Side-chain substitutions in a minibinder against a bacterial DUF6985 domain-containing protein

Target, a DUF6985 domain-containing protein: MIDPILGEIVFSSSVGWAGVYSYPFLGKDVTVPMELGGDEGEPVDPIQREAVRLYTEHKIDLSNQADDAIFAYYNERLPELRAQFGDSADTLMPVLADKSSLAQLVTPTAFFVREPVVSDDRVIGLLSNCTWDPSHGLAVKLVNEKIVEVGPQDIVL

Starting binder: GEEEIERNLYILKKLAKLISIVLGKLDERLKAQGIVGIVDELREFAGREIERAVEIVRKGEEYYEDIVEKVLDEVRKELLKLF

Structure prediction before any mutation:
Amino acid sequence: MIDPILGEIVFSSSVGWAGVYSYPFLGKDVTVPMELGGDEGEPVDPIQREAVRLYTEHKIDLSNQADDAIFAYYNERLPELRAQFGDSADTLMPVLADKSSLAQLVTPTAFFVREPVVSDDRVIGLLSNCTWDPSHGLAVKLVNEKIVEVGPQDIVL
Amino acid sequence: GEEEIERNLYILKKLAKLISIVLGKLDERLKAQGIVGIVDELREFAGREIERAVEIVRKGEEYYEDIVEKVLDEVRKELLKLF
């Protein structure tokens, strides 16, 4: 189906309603699956549509903030995790001179738009693979167009 | 009232779907590493937590916001135990 805000969306048993979304990551546009959840035959919740509309309206600023948040998270974790990785640290978590080098370690994989559960909050997760945690991945969680957490992908719960 | 209980049960259904989608993503990542079976245990645990929450909501004993937060906390704790 085609939605004026969401574009073309199709239902998938694995993620529910899905489309595509493009946003700048470290200065380059990436295109990833947009994952909306829900059930076949149910419309996307208006709160989810509004979350996408508002992210799109502020896309450059929010995406730049997300890049900065990932870089800050990486550097905050760096000493502890490098010690844990030992000989693998230079491959998995190198010391980075600048933010753009995160592109070697982090690969965006989805634009997750959470269904409202507890409240009318608009929740988006920028999901990525990362070299230092292949099992849990990486997410930037936004609530009402503010970045509130960076961490493993389960933080979008 | 009856309408509030039905609304809260619908929200628990949505919570169950959200948890299932997030667990599915974890399962895909673990399968890529050759790990299977762990997410099935997490799905069964989450199912039991949702069923317990449904019973509480049907009795009208707690605010639904407290119940949803408790289920999320228990699922997050169980995720931490497995890794």

Every structure and binding outcome described here was computed, and none was measured by experiment.

1. Introduced into the starting binder, Ile19 to Tyr in helix 1 and Leu72 to Val in helix 3 produced a large loss in predicted binding. Leu72 had rested against target Leu157, which Ile19 only grazed. The shorter valine may have fallen out of reach, but the variant could not be placed reliably on the target.

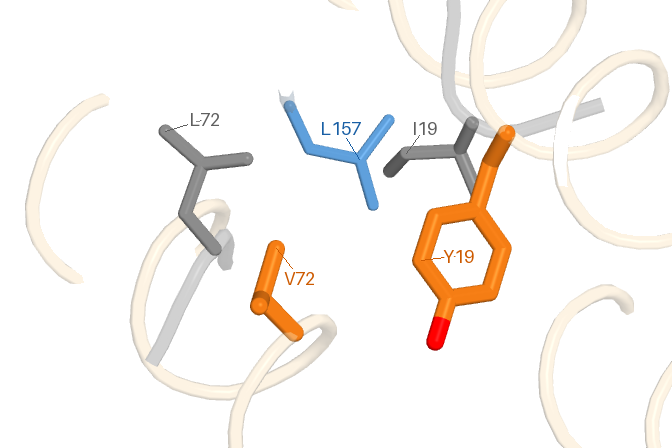
Leu72 to Val and Ile19 to Tyr near target Leu157, with old side chains gray, new ones orange and target residues blue. Each close-up shows one of several predicted models, with close polar atoms joined by dashes; a bond that most other predictions lack is treated as absent in the text.

2. This step examined Lys17 to Arg, Arg76 to Ile and Phe83 to Val. Modelled binding was greatly diminished. Lys17 had formed a salt bridge with target Asp39, Arg76 had hydrogen-bonded to the backbone of target Leu157, and Phe83 had leaned on target His136. Isoleucine's side chain cannot donate a hydrogen bond, but without a dependable structure the cause stayed open.

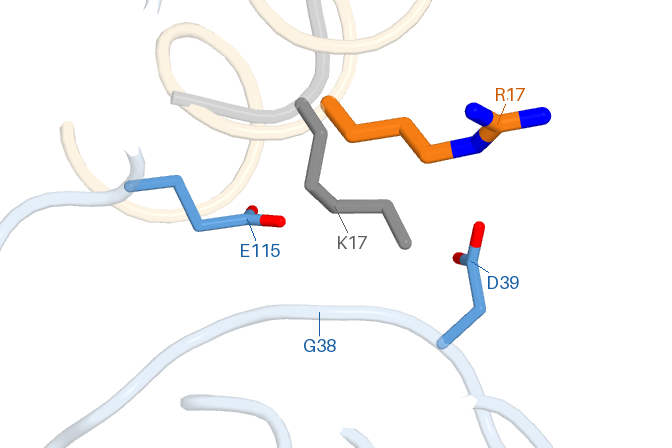
Lys17 to Arg, overlaid on the earlier pose, with target Gly38, Asp39 and Glu115.

3. With Leu18 to Met, Leu80 to His and Phe83 to Val, predicted binding was greatly enhanced. Leu80 in helix 3 had lacked a steady partner, whereas His80 lay against target His136, Pro152 and Asp154 and hydrogen-bonded to the aspartate. Met18 in helix 1 traded target Phe112 for Val117, and Val83 kept the contact with target His136. A polar ring plausibly suited this partly polar patch, although its share was not isolated. This variant became the working design.

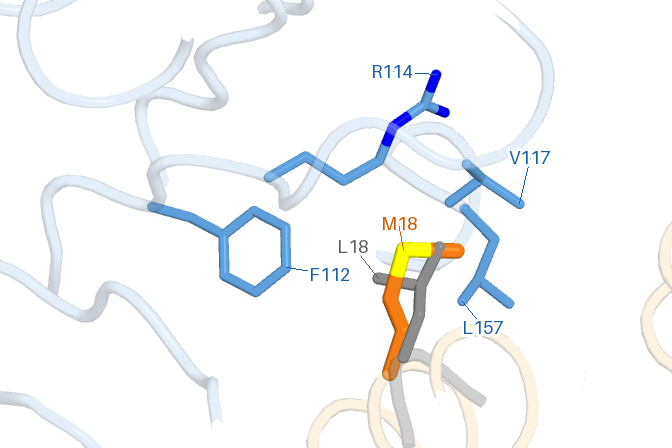
Leu18 to Met with target Phe112, Arg114, Val117 and Leu157.

4. Introduced into the working design, Tyr10 to Asn, Arg29 to Tyr and Gln33 to Thr caused a steep loss in computed binding. All three original helix 1 residues had made hydrogen bonds: Tyr10 to target Glu42, Arg29 to target Gln153 and the Ser135 backbone, and Gln33 to target Ser135. The replacements may have lacked the necessary reach or geometry, but no credible complex emerged.

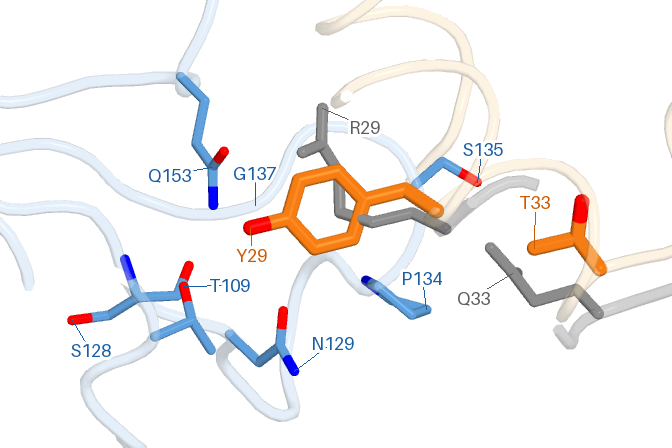
Arg29 to Tyr and Gln33 to Thr, overlaid on the earlier pose, near target Pro134, Ser135 and Gln153.

5. Next came Lys13 to Ala and Glu65 to Leu. Predicted binding fell sharply. Ala13 gave up a faint contact with target Asp39, and Leu65 only brushed target Val118, against which the glutamate had packed. Elsewhere some contacts formed, while binder Met18, Lys25 and Arg29 each lost packing. These mixed changes did not readily explain so large a fall.

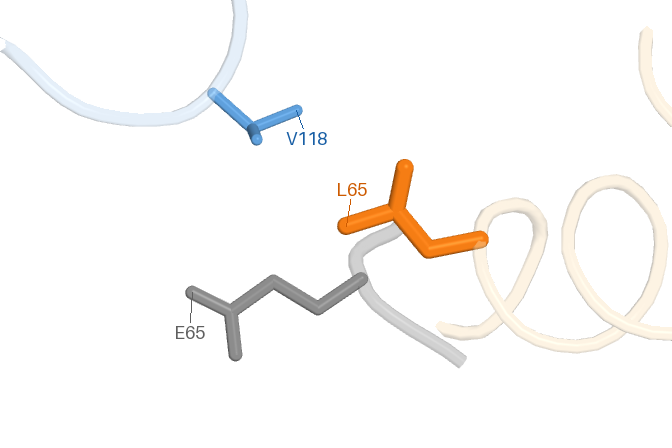
Glu65 to Leu beside target Val118, with the old binder overlaid on the new pose.

6. In the mutant Leu72 to Ile, modelled binding was enhanced. Both isomers touched target Leu157, but nearby binder Arg76 exchanged its backbone hydrogen bond for packing and a salt bridge with target Asp154, and binder Lys17 paired with target Asp39. Moving the branch point while keeping the volume may have seated helix 3 more favorably. Ile72 was carried forward.

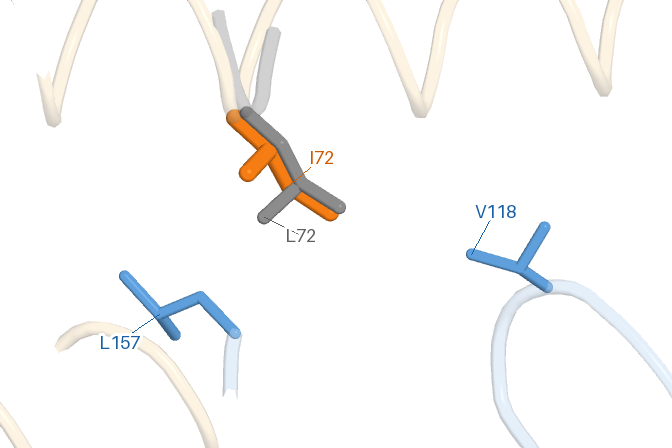
Leu72 to Ile with target Val118 and Leu157.

7. Together, Ile21 to Lys and Arg76 to Ile produced a large loss in predicted binding. Ile21 had sat against target Val15, while Arg76 had stretched along target Asp154, Ile155 and Leu157. Adding charge at a nonpolar contact and removing the salt bridge to Asp154 could both have hurt, though the variant's placement was too uncertain to tell.

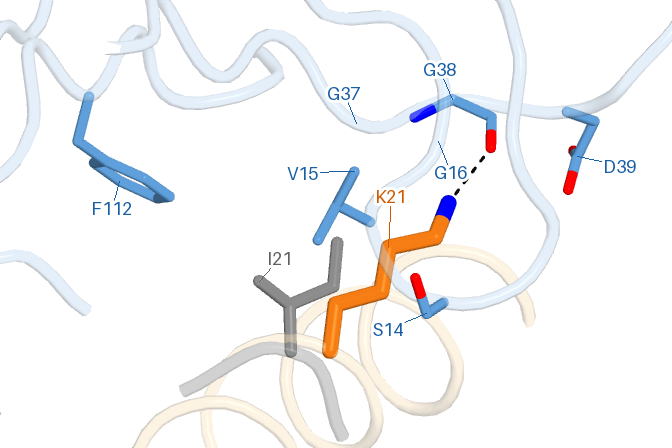
Ile21 to Lys near target Val15, Gly37 and Phe112.

8. Here Leu30 to Ser and Val83 to Leu were examined. Computed binding was greatly diminished. Small, polar Ser30 lost the leucine's contact with target Ser135, and Leu83 at the binder's C-terminus scarcely reached target His136. Both substitutions thinned the packing on one target loop, a likely reason for the decline.

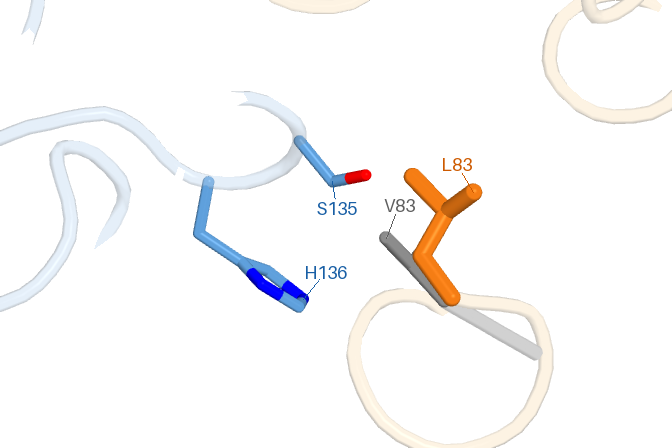
Val83 to Leu with target Ser135 and His136.

9. With Ile11 to Phe and Arg29 to Tyr, predicted binding was much weaker. Ile11 had nestled against target Val117, and Arg29 had hydrogen-bonded to target Ser135 and Gln153. As in step 4, a variant bearing Tyr29 had no reliable binding mode, which cast suspicion on the tyrosine without isolating it.

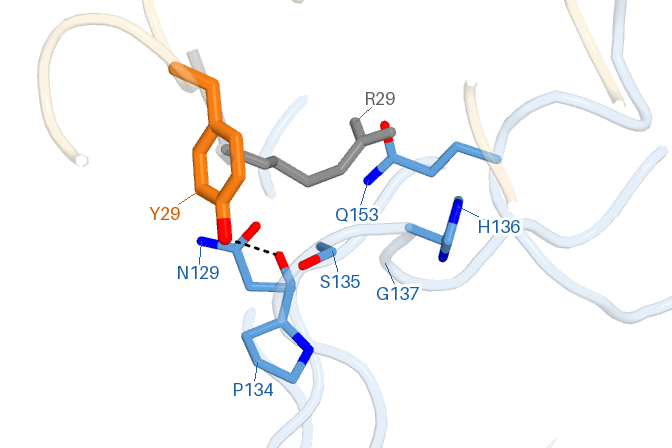
Arg29 to Tyr near target Ser135, His136 and Gln153.

10. Introducing Val22 to Ile, Lys25 to Pro and Leu79 to Ile produced a loss in modelled binding. Ile22 reached target Phe112 and Val156, but Pro25 forfeited the lysine's salt bridge with target Glu35 and its contact with target Leu127, and Ile79 only skimmed target Asp154. Proline lacks a backbone amide hydrogen, so it may also have strained helix 1.

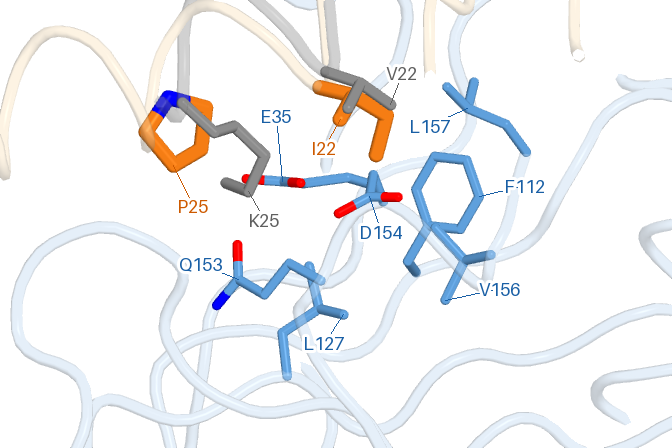
Val22 to Ile and Lys25 to Pro near target Glu35, Phe112, Leu127 and Val156.

11. This step tested Val22 to Arg, Tyr64 to Gln and Leu79 to Val. Predicted binding was about the same. Arg22 formed a salt bridge with target Glu35 and lay along target Phe112 and Leu157. Meanwhile Val79 withdrew from target Asp154, binder Lys25 left target Leu127, and Gln64 had no steady partner. Gains and losses may have cancelled, and the working design stayed unchanged.

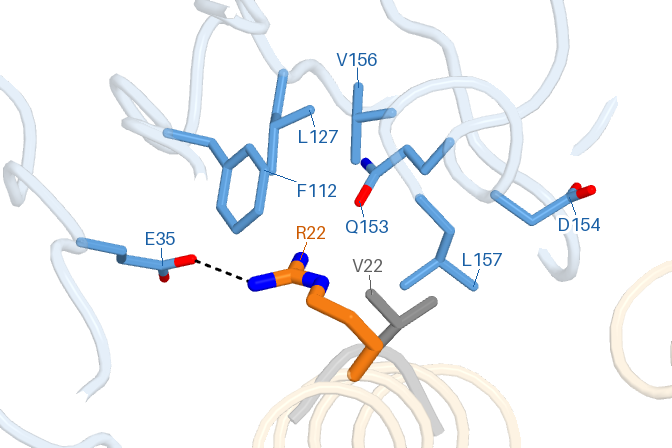
Val22 to Arg near target Glu35, Phe112 and Leu157.

12. In the mutant carrying Val22 to Glu and Gln33 to Val, computed binding dropped steeply. Val22 had packed against target Asp154 and Leu157, so a carboxylate there might be repelled where arginine was tolerated. Val33 could not supply glutamine's hydrogen bond to target Ser135. No trustworthy structure was available to check either inference.

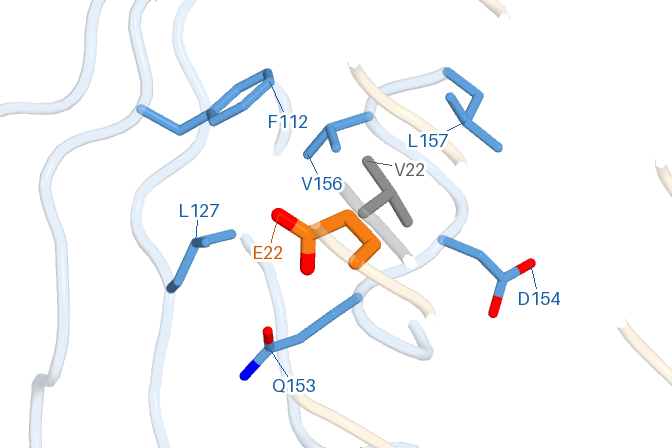
Val22 to Glu, overlaid on the earlier pose, near target Phe112, Asp154 and Leu157.

13. Placed in the working design, Leu26 to Arg and His80 to Tyr produced a loss in predicted binding. Arg26 gained hydrogen bonds to target Ser135 and His136 and a salt bridge with target Asp154. However, Tyr80 lacked histidine's hydrogen bond to that aspartate, and binder Arg76 lost its salt bridge there. The new polar contacts apparently did not repay those that disappeared.

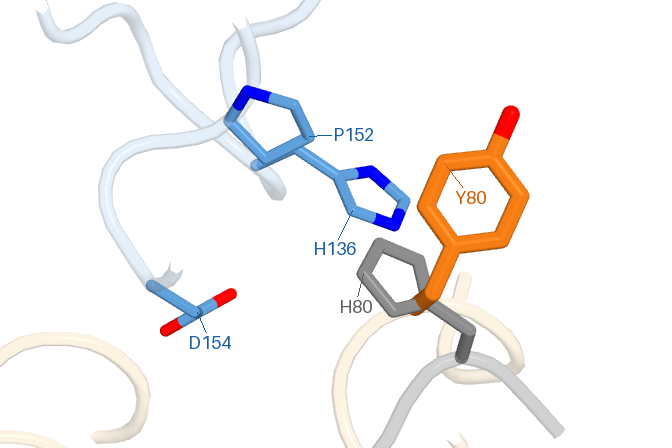
His80 to Tyr with target His136, Pro152 and Asp154.

14. Here Ile21 to Lys was examined alone. Modelled binding was greatly diminished. Lys21 still touched target Val15 and added Gly37, but binder Val22 and Arg76 lost packing against target Asp154, as did binder His80 against target His136. Partly burying a charge probably carried a cost and shifted the binder. This substitution could have sufficed for the loss in step 7.

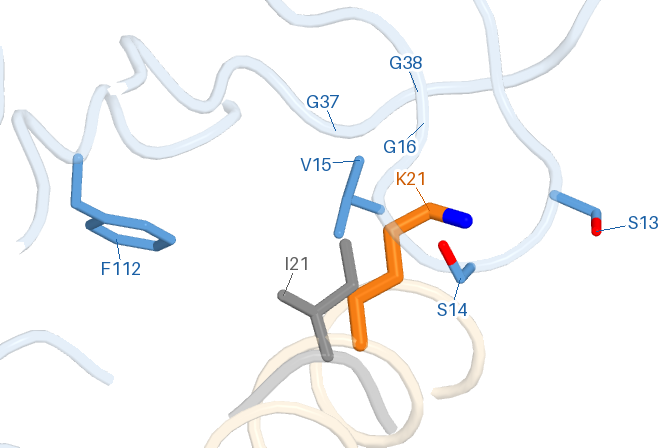
Ile21 to Lys near target Ser14, Val15 and Gly37.

15. With Lys17 to Arg and Tyr64 to Ile, predicted binding was enhanced. Arg17 settled against target Gly38, hydrogen-bonded to its backbone and took over the salt bridge with target Glu115 from binder Lys14. Lys14 bonded instead to the backbone of target Pro116, and binder Lys13 replaced Lys17 at target Asp39. Position 64 only grazed target Val118 either way, suggesting that arginine's broad guanidinium group mattered more, though it was not tested alone. Both substitutions were kept.

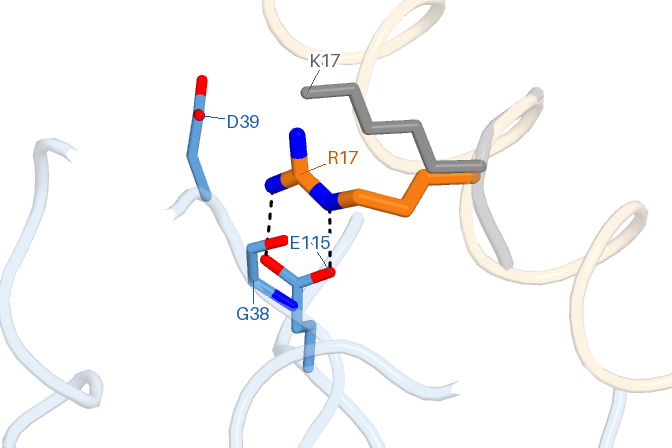
Lys17 to Arg with target Gly38, Asp39 and Glu115.

16. Introduced together, Met18 to Trp and His80 to Leu produced a loss in computed binding. Trp18 reached target Phe112, Val113 and the Val156 backbone but left Val117. Leu80 hardly met target His136 and lost histidine's hydrogen bonds to it and to target Asp154. This fitted a preference for His80, although tryptophan's bulk may also have contributed.

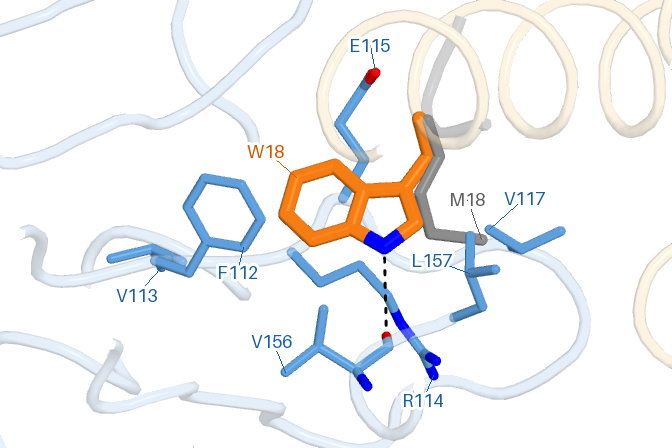
Met18 to Trp near target Phe112, Val113, Val117 and Val156.

17. This step examined Ile21 to Glu, Val22 to Phe and Arg29 to Gln. Predicted binding was diminished. Glu21 made only glancing contact around target Val15. Gln29 bonded to the backbone of target Pro134, where arginine had linked target Ser135, His136 and Gln153. Phe22 added packing against target Gln153, seemingly too little to compensate.

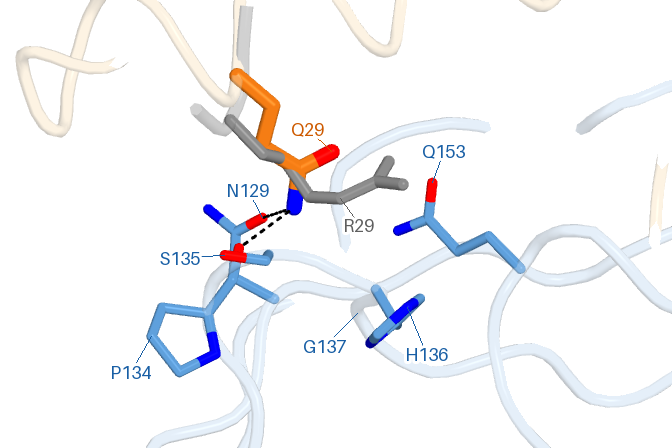
Arg29 to Gln near target Pro134, Ser135, His136 and Gln153.

The highest-ranked design was that of step 15, predicted to bind far better than the start. It carried Lys17 to Arg, Leu18 to Met, Tyr64 to Ile, Leu72 to Ile, Leu80 to His and Phe83 to Val.

Final binder: GEEEIERNLYILKKLARMISIVLGKLDERLKAQGIVGIVDELREFAGREIERAVEIVRKGEEYIEDIVEKVIDEVRKELHKLV

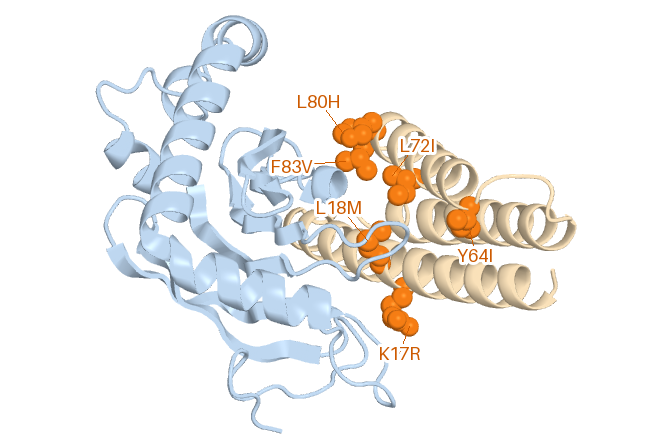
The final complex, with the target pale blue, the binder pale orange and side chains differing from the start as orange spheres.

The predictions favored a nonpolar center built from binder helices 1 and 3: Ile11, Met18, Val68 and Ile72 around target Val117, Val118 and Leu157, and Ile21 against target Val15. Around it they favored basic binder residues facing target acids, with Lys13 at Asp39, Arg17 at Glu115, Lys25 at Glu35 and Arg76 at Asp154. At the target loop from Pro134 to His136, they favored hydrogen bonds from binder Arg29, Gln33 and His80, flanked by packing from Leu30 and Val83.

The clearest thing to avoid in the binder was lysine at position 21. The predictions also disfavored proline at 25, glutamate at 21 or 22, and replacing Arg29, Arg76 or His80, although that evidence came only from combined substitutions.